# Side-chain changes in a nanobody against a DUF7678 protein

The target is a bacterial DUF7678 domain-containing protein, of which the sequence used here may be a single domain. Its binding site combines strands bearing aromatic and small residues with acidic loops and the end of the chain.

Target sequence: MPEHTITTDCVWRNWLGGTVDSLPFAAKICDINSPDGIDNGRVLKLFLYTEDGEQELAAYERGWSIYPTGKQEASMDALIAYCATLPPADDWHIQAGGENPTLC

Starting nanobody (VHH) sequence: QVQLVETGGGLVQPGGSLRLSCTASPFNIRYARMNWVRQAPGKGLEWLSGIIAVMDAIYYADSVKGRFTISRDNAKNTLYLQMNSLQPDDTAVYFCAKDKKIWKGNPGDLGGMAFWGQGTQVTVSS

Computed backbone of the complex, before any changes:
Amino acid sequence: MPEHTITTDCVWRNWLGGTVDSLPFAAKICDINSPDGIDNGRVLKLFLYTEDGEQELAAYERGWSIYPTGKQEASMDALIAYCATLPPADDWHIQAGGENPTLC
Amino acid sequence: QVQLVETGGGLVQPGGSLRLSCTASPFNIRYARMNWVRQAPGKGLEWLSGIIAVMDAIYYADSVKGRFTISRDNAKNTLYLQMNSLQPDDTAVYFCAKDKKIWKGNPGDLGGMAFWGQGTQVTVSS
Repeated sequence: MPEHTITTDCVWRNWLGGTVDSLPFAAKICDINSPDGIDNGRVLKLFLYTEDGEQELAAYERGWSIYPTGKQEASMDALIAYCATLPPADDWHIQAGGENPTLC
Repeated sequence: QVQLVETGGGLVQPGGSLRLSCTASPFNIRYARMNWVRQAPGKGLEWLSGIIAVMDAIYYADSVKGRFTISRDNAKNTLYLQMNSLQPDDTAVYFCAKDKKIWKGNPGDLGGMAFWGQGTQVTVSS
């Protein structure tokens, strides 16, 4: 299986922001599977952007309005699988102390 | 080519309200991290509020929390700031600003705001 690189840059409530294969994403993730999620899974909303962040490559919000092709579909699929491995959102850590927060 | 145009400023009495608008082009504000910032006479820039539109993630400076409300209309590509209970200390030029990158560590970090409007004057006076 090709490897994919996922960064998790920030969190806000049950949203996760970061990059997959250098493509910015935003994903809203339910703690459990949902009939509103992608494939009845945990990802309730998903947005994937071009590397410069200016165009949507994928958009899911109660259904697909933009579906990616080629390598971008593979990146999106890896992201969806990754999101399904996450603990409940309350357990997503936010760094504190003298460092900048990882909030969105 | 990035353009941000603020409107809605003016003269208002203490306790009054104004709604500022910022129309953006050619980028889509849905994909952007957008901010309102003000500069009072003789003072530095003060960050007021920010939004990451796709997440509906909204932030406020303590100085305006409860009085000011940031919002947007994606169809009009327009950012708003509703300002209530205005006081003379709110007199300033108000700017909308776009961050260069959507993901950053600190809400209100002025250094990451790469694109600015021309500003709109708000004057609160009896």

All structures and outcomes are computed rather than measured, and may not describe real binding. Residues are numbered sequentially along each chain, without an antibody numbering scheme.

In the starting model, CDR1 of the binder faces target F47, Y49, E56 and E61. CDR2 meets target W12, W15, F47 and the terminal C104, while CDR3 reaches the strands around target G17 and G18. Each mutant is made from, and compared with, the best design so far, called the parent.

(1) M55P is predicted to destabilize the complex greatly. In CDR2 of the parent, methionine rests against target W12, W15 and C104, whereas the mutant has no reliable placement on the target. Proline probably cannot cover the tryptophans as a long, flexible side chain does, and it may also distort the loop. The parent is retained.

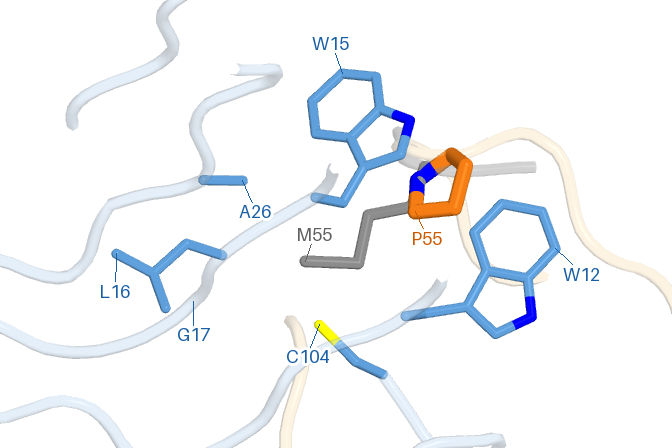
M55P near target W12, W15 and C104, with the old side chain in gray, the new one in orange and target residues in blue. In every panel, a dashed line is a polar contact in that particular model; some don't hold up in repeat predictions, and the text doesn't count them.

(2) For V54K, the predicted effect is strongly negative. The CDR2 valine lies against target F47, and with lysine the bound arrangement becomes uncertain. A compact, nonpolar group plausibly suits this aromatic surface better than a long, charged one, and valine stays.

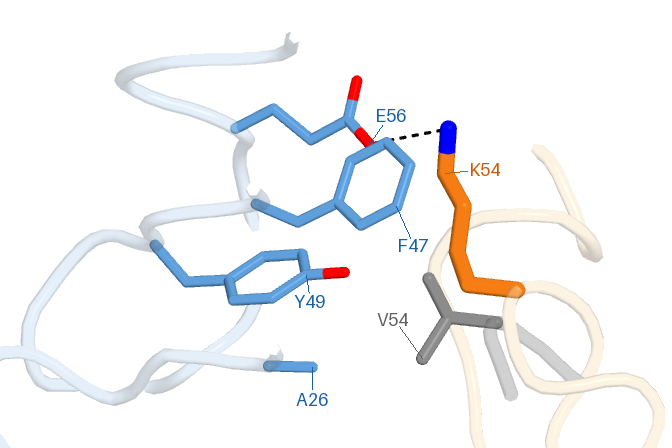
V54K beside target A26, F47, Y49 and E56.

(3) R30H + D56I leaves predicted stability about the same. In CDR1, R30 contacts target F47 and forms a salt bridge with target E61, while histidine makes only a hydrogen bond to that glutamate. In CDR2, D56 grazes target W12, and isoleucine finds no lasting partner. The binder also shifts, gaining contacts with target G53, E54 and E56 while losing some with target C104 and a hydrogen bond to target G18. These gains and losses may offset one another. Neither change is kept.

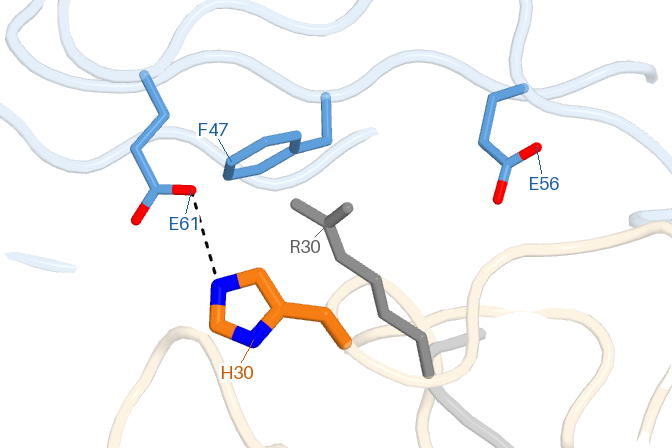
R30H with target F47, E56 and E61.

(4) The predicted effect of G112L is neutral. Neither glycine nor leucine at this CDR3 position stays in contact with the target, so the added nonpolar surface apparently has nothing there to cover. The parent is unchanged.

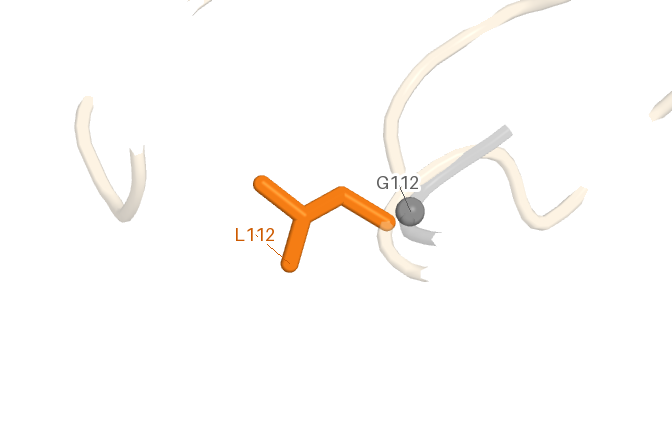
G112L, with no target residue near enough to be drawn.

(5) W103K has a large negative predicted effect. The CDR3 tryptophan lies across target C10, G17, G18, F25, A26 and C104 and hydrogen-bonds to the backbone of target G18. With lysine, no dependable complex emerges. Glycines leave the target backbone exposed, probably offering a platform for a broad, flat ring that a slender, charged side chain cannot replace. Tryptophan is retained.

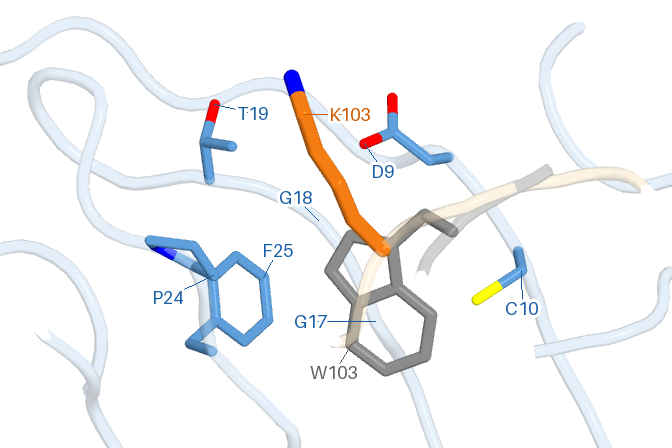
W103K among target C10, G17, G18 and F25.

(6) D56W is predicted to destabilize the complex and is discarded. The CDR2 aspartate only brushes target W12, yet with tryptophan the binder can no longer be positioned with confidence. So slight a contact does not explain the loss, although a bulky ring might disturb the loop or its approach to the target.

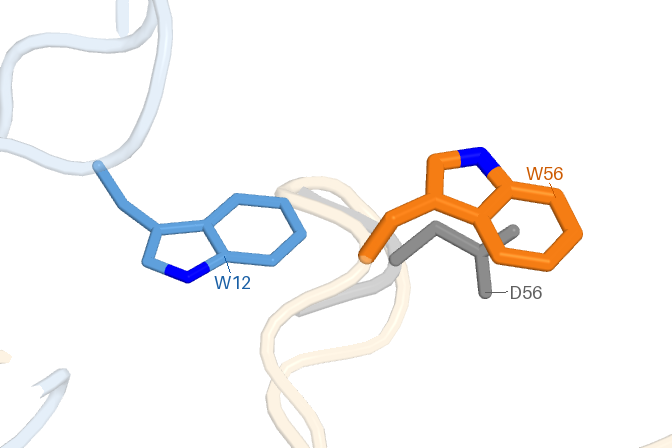
D56W next to target W12.

(7) With I58M, predicted stability is essentially unaltered. Although its CDR2 neighbors A57 and Y59 both touch the target, position 58 makes no persistent contact as isoleucine or methionine. Exchanging one nonpolar side chain for another seems to matter little here, and the parent stands.

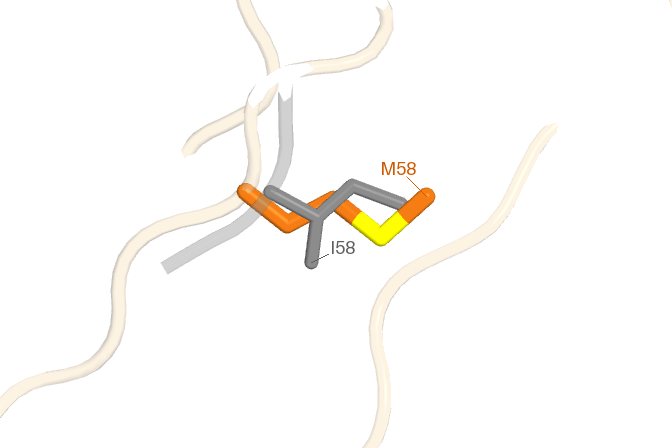
I58M, with no target residue within drawing distance.

(8) N106Q is predicted to stabilize the complex. The CDR3 asparagine has no regular partner on the target, while glutamine, longer by one methylene group, just reaches target L103. The extra reach may help, but such a marginal contact is at best a partial explanation. This mutant becomes the parent.

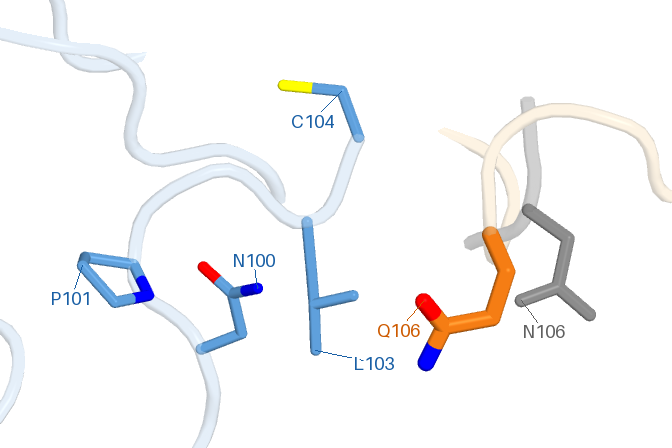
N106Q near target N100, P101, L103 and C104.

(9) For Y31N, the predicted effect is positive. The CDR1 tyrosine sits against target Y49 and E56 and hydrogen-bonds to the latter. Asparagine keeps both neighbors without that bond, so the contacts do not account for the gain. A smaller polar residue may simply fit more easily beside the acidic loop. Y31N is carried forward with N106Q.

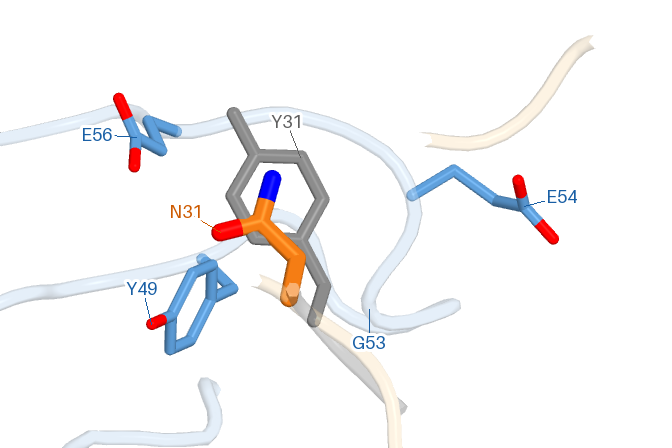
Y31N facing target Y49, G53, E54 and E56.

(10) I52L has a negative predicted effect. Both isomers contact target C104 from CDR2, and the mutant even adds interactions elsewhere: binder N31 hydrogen-bonds to target E56, binder V54 meets target W15, and binder K98 forms a salt bridge with target E54. These contacts leave the decline unexplained, though branching close to the backbone may suit the loop better. Isoleucine stays.

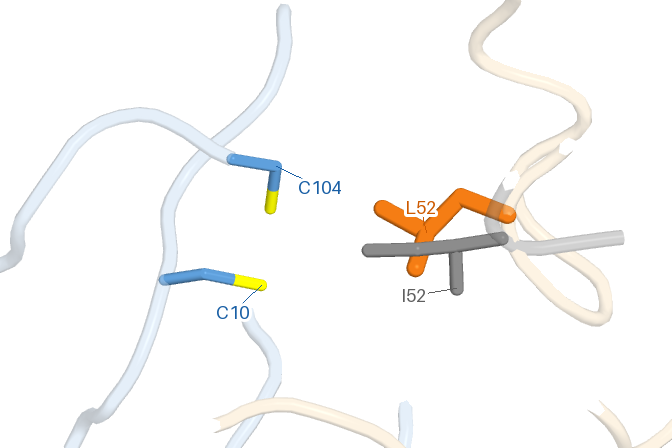
I52L beside target C10 and C104.

(11) K98N makes no appreciable difference to predicted stability. Neither residue at this CDR3 position engages the target consistently, which suggests that the charge is dispensable. Elsewhere, binder M55 gains a contact with target C104 and binder W103 loses one with target D9. The change is not adopted.

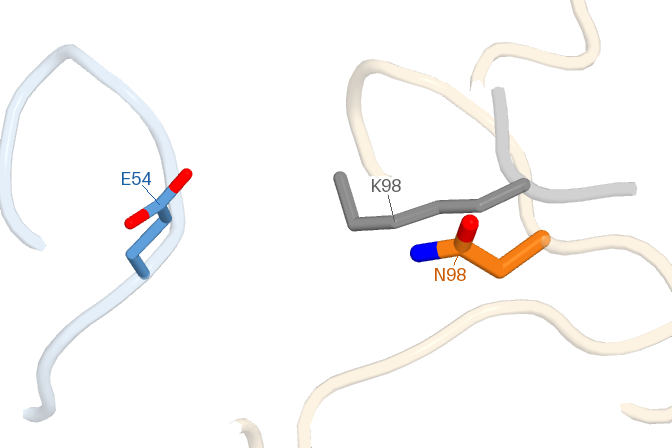
K98N near target E54.

(12) R33V + A57L is predicted to destabilize the complex severely. In the current parent, R33 of CDR1 hydrogen-bonds to the backbone of target C104, which a valine side chain cannot do. Leucine in CDR2 touches target W12, as alanine does. The binder moves, bringing its I102 against target Y49, while its W103 loses both the hydrogen bond to target G18 and its packing against target F25. The lost bonds and the disturbed tryptophan are plausible causes, but the two changes cannot be separated. Both are discarded.

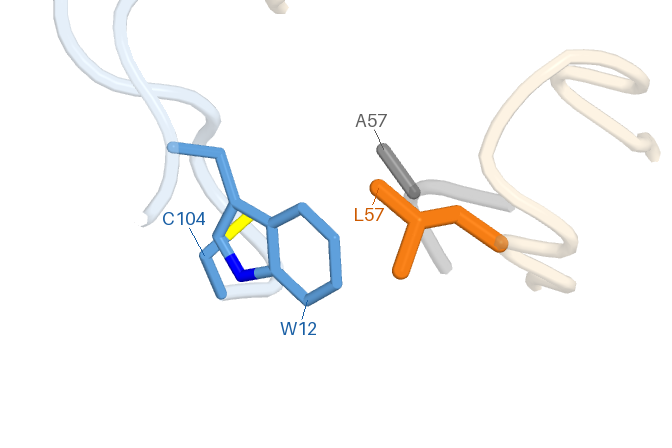
A57L with target W12 and C104.

(13) The predicted effect of V54F + D56F is strongly negative. In CDR2, F54 keeps the valine's contact with target F47 and adds target Y49, while F56 settles against target W12, which aspartate only skims. Binder K98 and I102 gain contacts with target E54 and Y49, respectively, but binder W103 loses a hydrogen bond to the backbone of target F25. The added bulk may alter how the binder sits, although neither change alone can be blamed. The parent is kept.

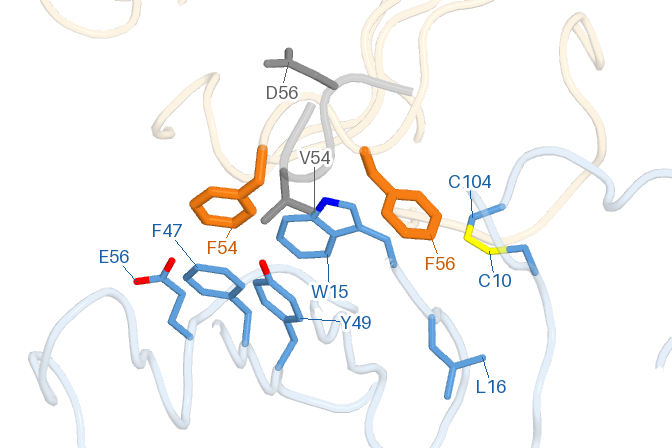
V54F + D56F among target W15, F47, Y49 and C104.

(14) R30E is predicted to destabilize the complex sharply. The CDR1 arginine leans on target F47 and pairs with target E61, whereas the mutant yields no trustworthy bound structure. Charge reversal probably turns attraction into repulsion at this acidic part of the site, and arginine is retained.

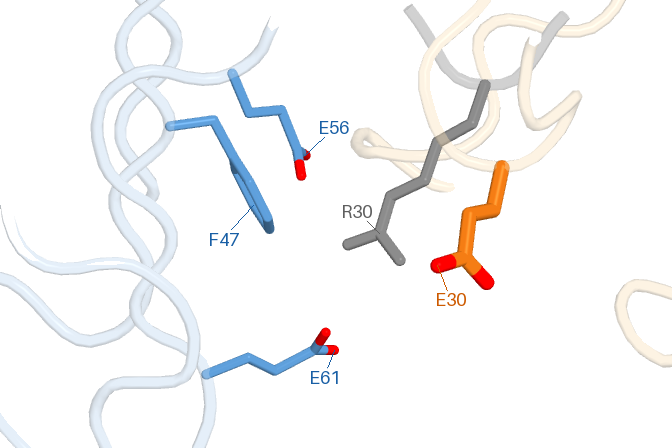
R30E facing target F47, E56 and E61.

(15) For M55F, the predicted effect is negative. The CDR2 methionine now contacts target C10, W12 and W15. Phenylalanine keeps both tryptophans but trades target C10 for C104. Binder V54 also gains target W15 and A26, and binder K98 pairs with target E54, without net benefit. A flexible chain may follow this surface better than a rigid ring, and methionine stays.

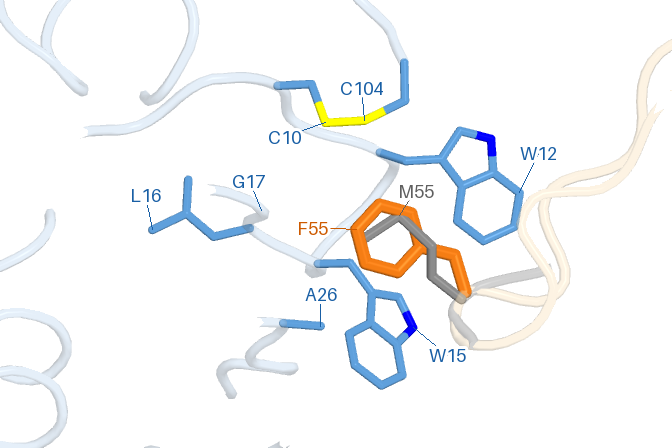
M55F among target C10, W12, W15 and C104.

(16) A57K + F115Y is predicted to stabilize the complex. In CDR2, lysine preserves the alanine's contact with target W12 and extends to target C104. In CDR3, tyrosine lightly touches target E54, where phenylalanine has no sustained contact. The longer reach of lysine, the added hydroxyl of tyrosine or both may contribute, as neither is tested alone. Both changes enter the parent.

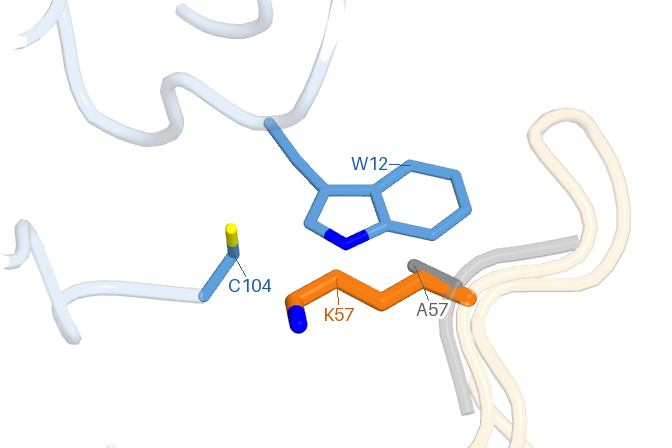
A57K beside target W12 and C104.

(17) R30E + I52L has a large negative predicted effect. In CDR1, glutamate gives up the arginine's contact with target F47 and its salt bridge, placing a like charge near target E61. In CDR2, leucine keeps only a trace of the isoleucine's contact with target C104. A new contact between binder I102 and target Y49 does not compensate. Each change is unfavorable alone in the previous parent, R30E more so, which suggests that the charge reversal matters most. Neither is kept.

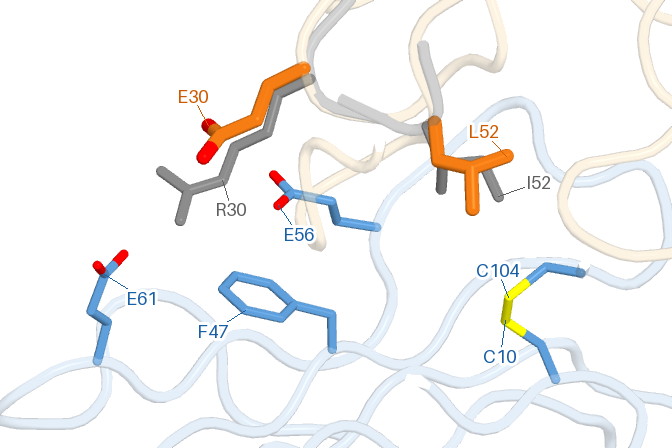
R30E + I52L with target C10, F47, E56, E61 and C104.

The best design is mutant 16, which carries Y31N + A57K + N106Q + F115Y. Its complex is predicted to be far more stable than that of the starting nanobody, and its interface is modelled with confidence.

Final sequence: QVQLVETGGGLVQPGGSLRLSCTASPFNIRNARMNWVRQAPGKGLEWLSGIIAVMDKIYYADSVKGRFTISRDNAKNTLYLQMNSLQPDDTAVYFCAKDKKIWKGQPGDLGGMAYWGQGTQVTVSS

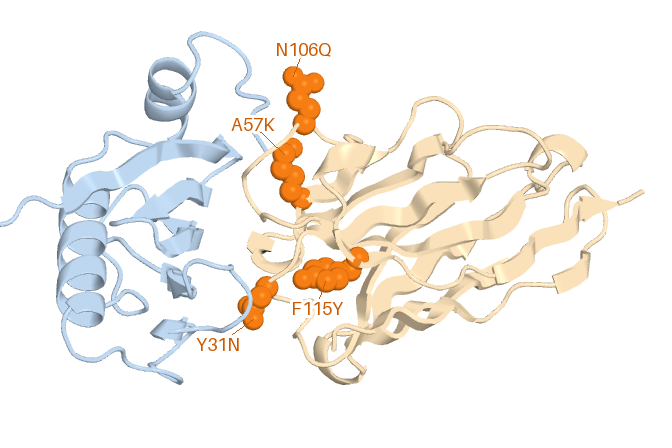
The whole final complex, with the target in pale blue, the binder in pale orange and side chains that differ from the start as orange spheres.

The predictions favor a binder that engages this target with all three CDRs. In CDR3, W103 supplies a broad ring over target D9, C10, G17, G18, F25 and A26, with hydrogen bonds to the backbone of target G18 and F25. In CDR2, the preference is for a compact, nonpolar V54 against target F47 and a flexible M55 against target C10, W12 and W15. In CDR1, R30 complements target E61, with histidine tolerated in one double mutant, and the small, polar N31 is preferred to tyrosine beside target Y49 and E56. Binder I52, K57, Y59 and P107 surround target C104, with Y59 hydrogen-bonded to its backbone. Binder Q106 is favored at the margin, and K57 and Y115 are favored as a pair.

On the binder, the predictions argue against a negative charge at position 30, lysine at 54 or 103, proline or phenylalanine at 55, leucine at 52 and tryptophan at 56, as well as the pairs R33V + A57L and V54F + D56F. The changes tried at binder positions 58, 98 and 112 make little difference. Several mutants gain contacts yet lose predicted stability, so matching the shape and charge of the site appears to matter more than touching more of it.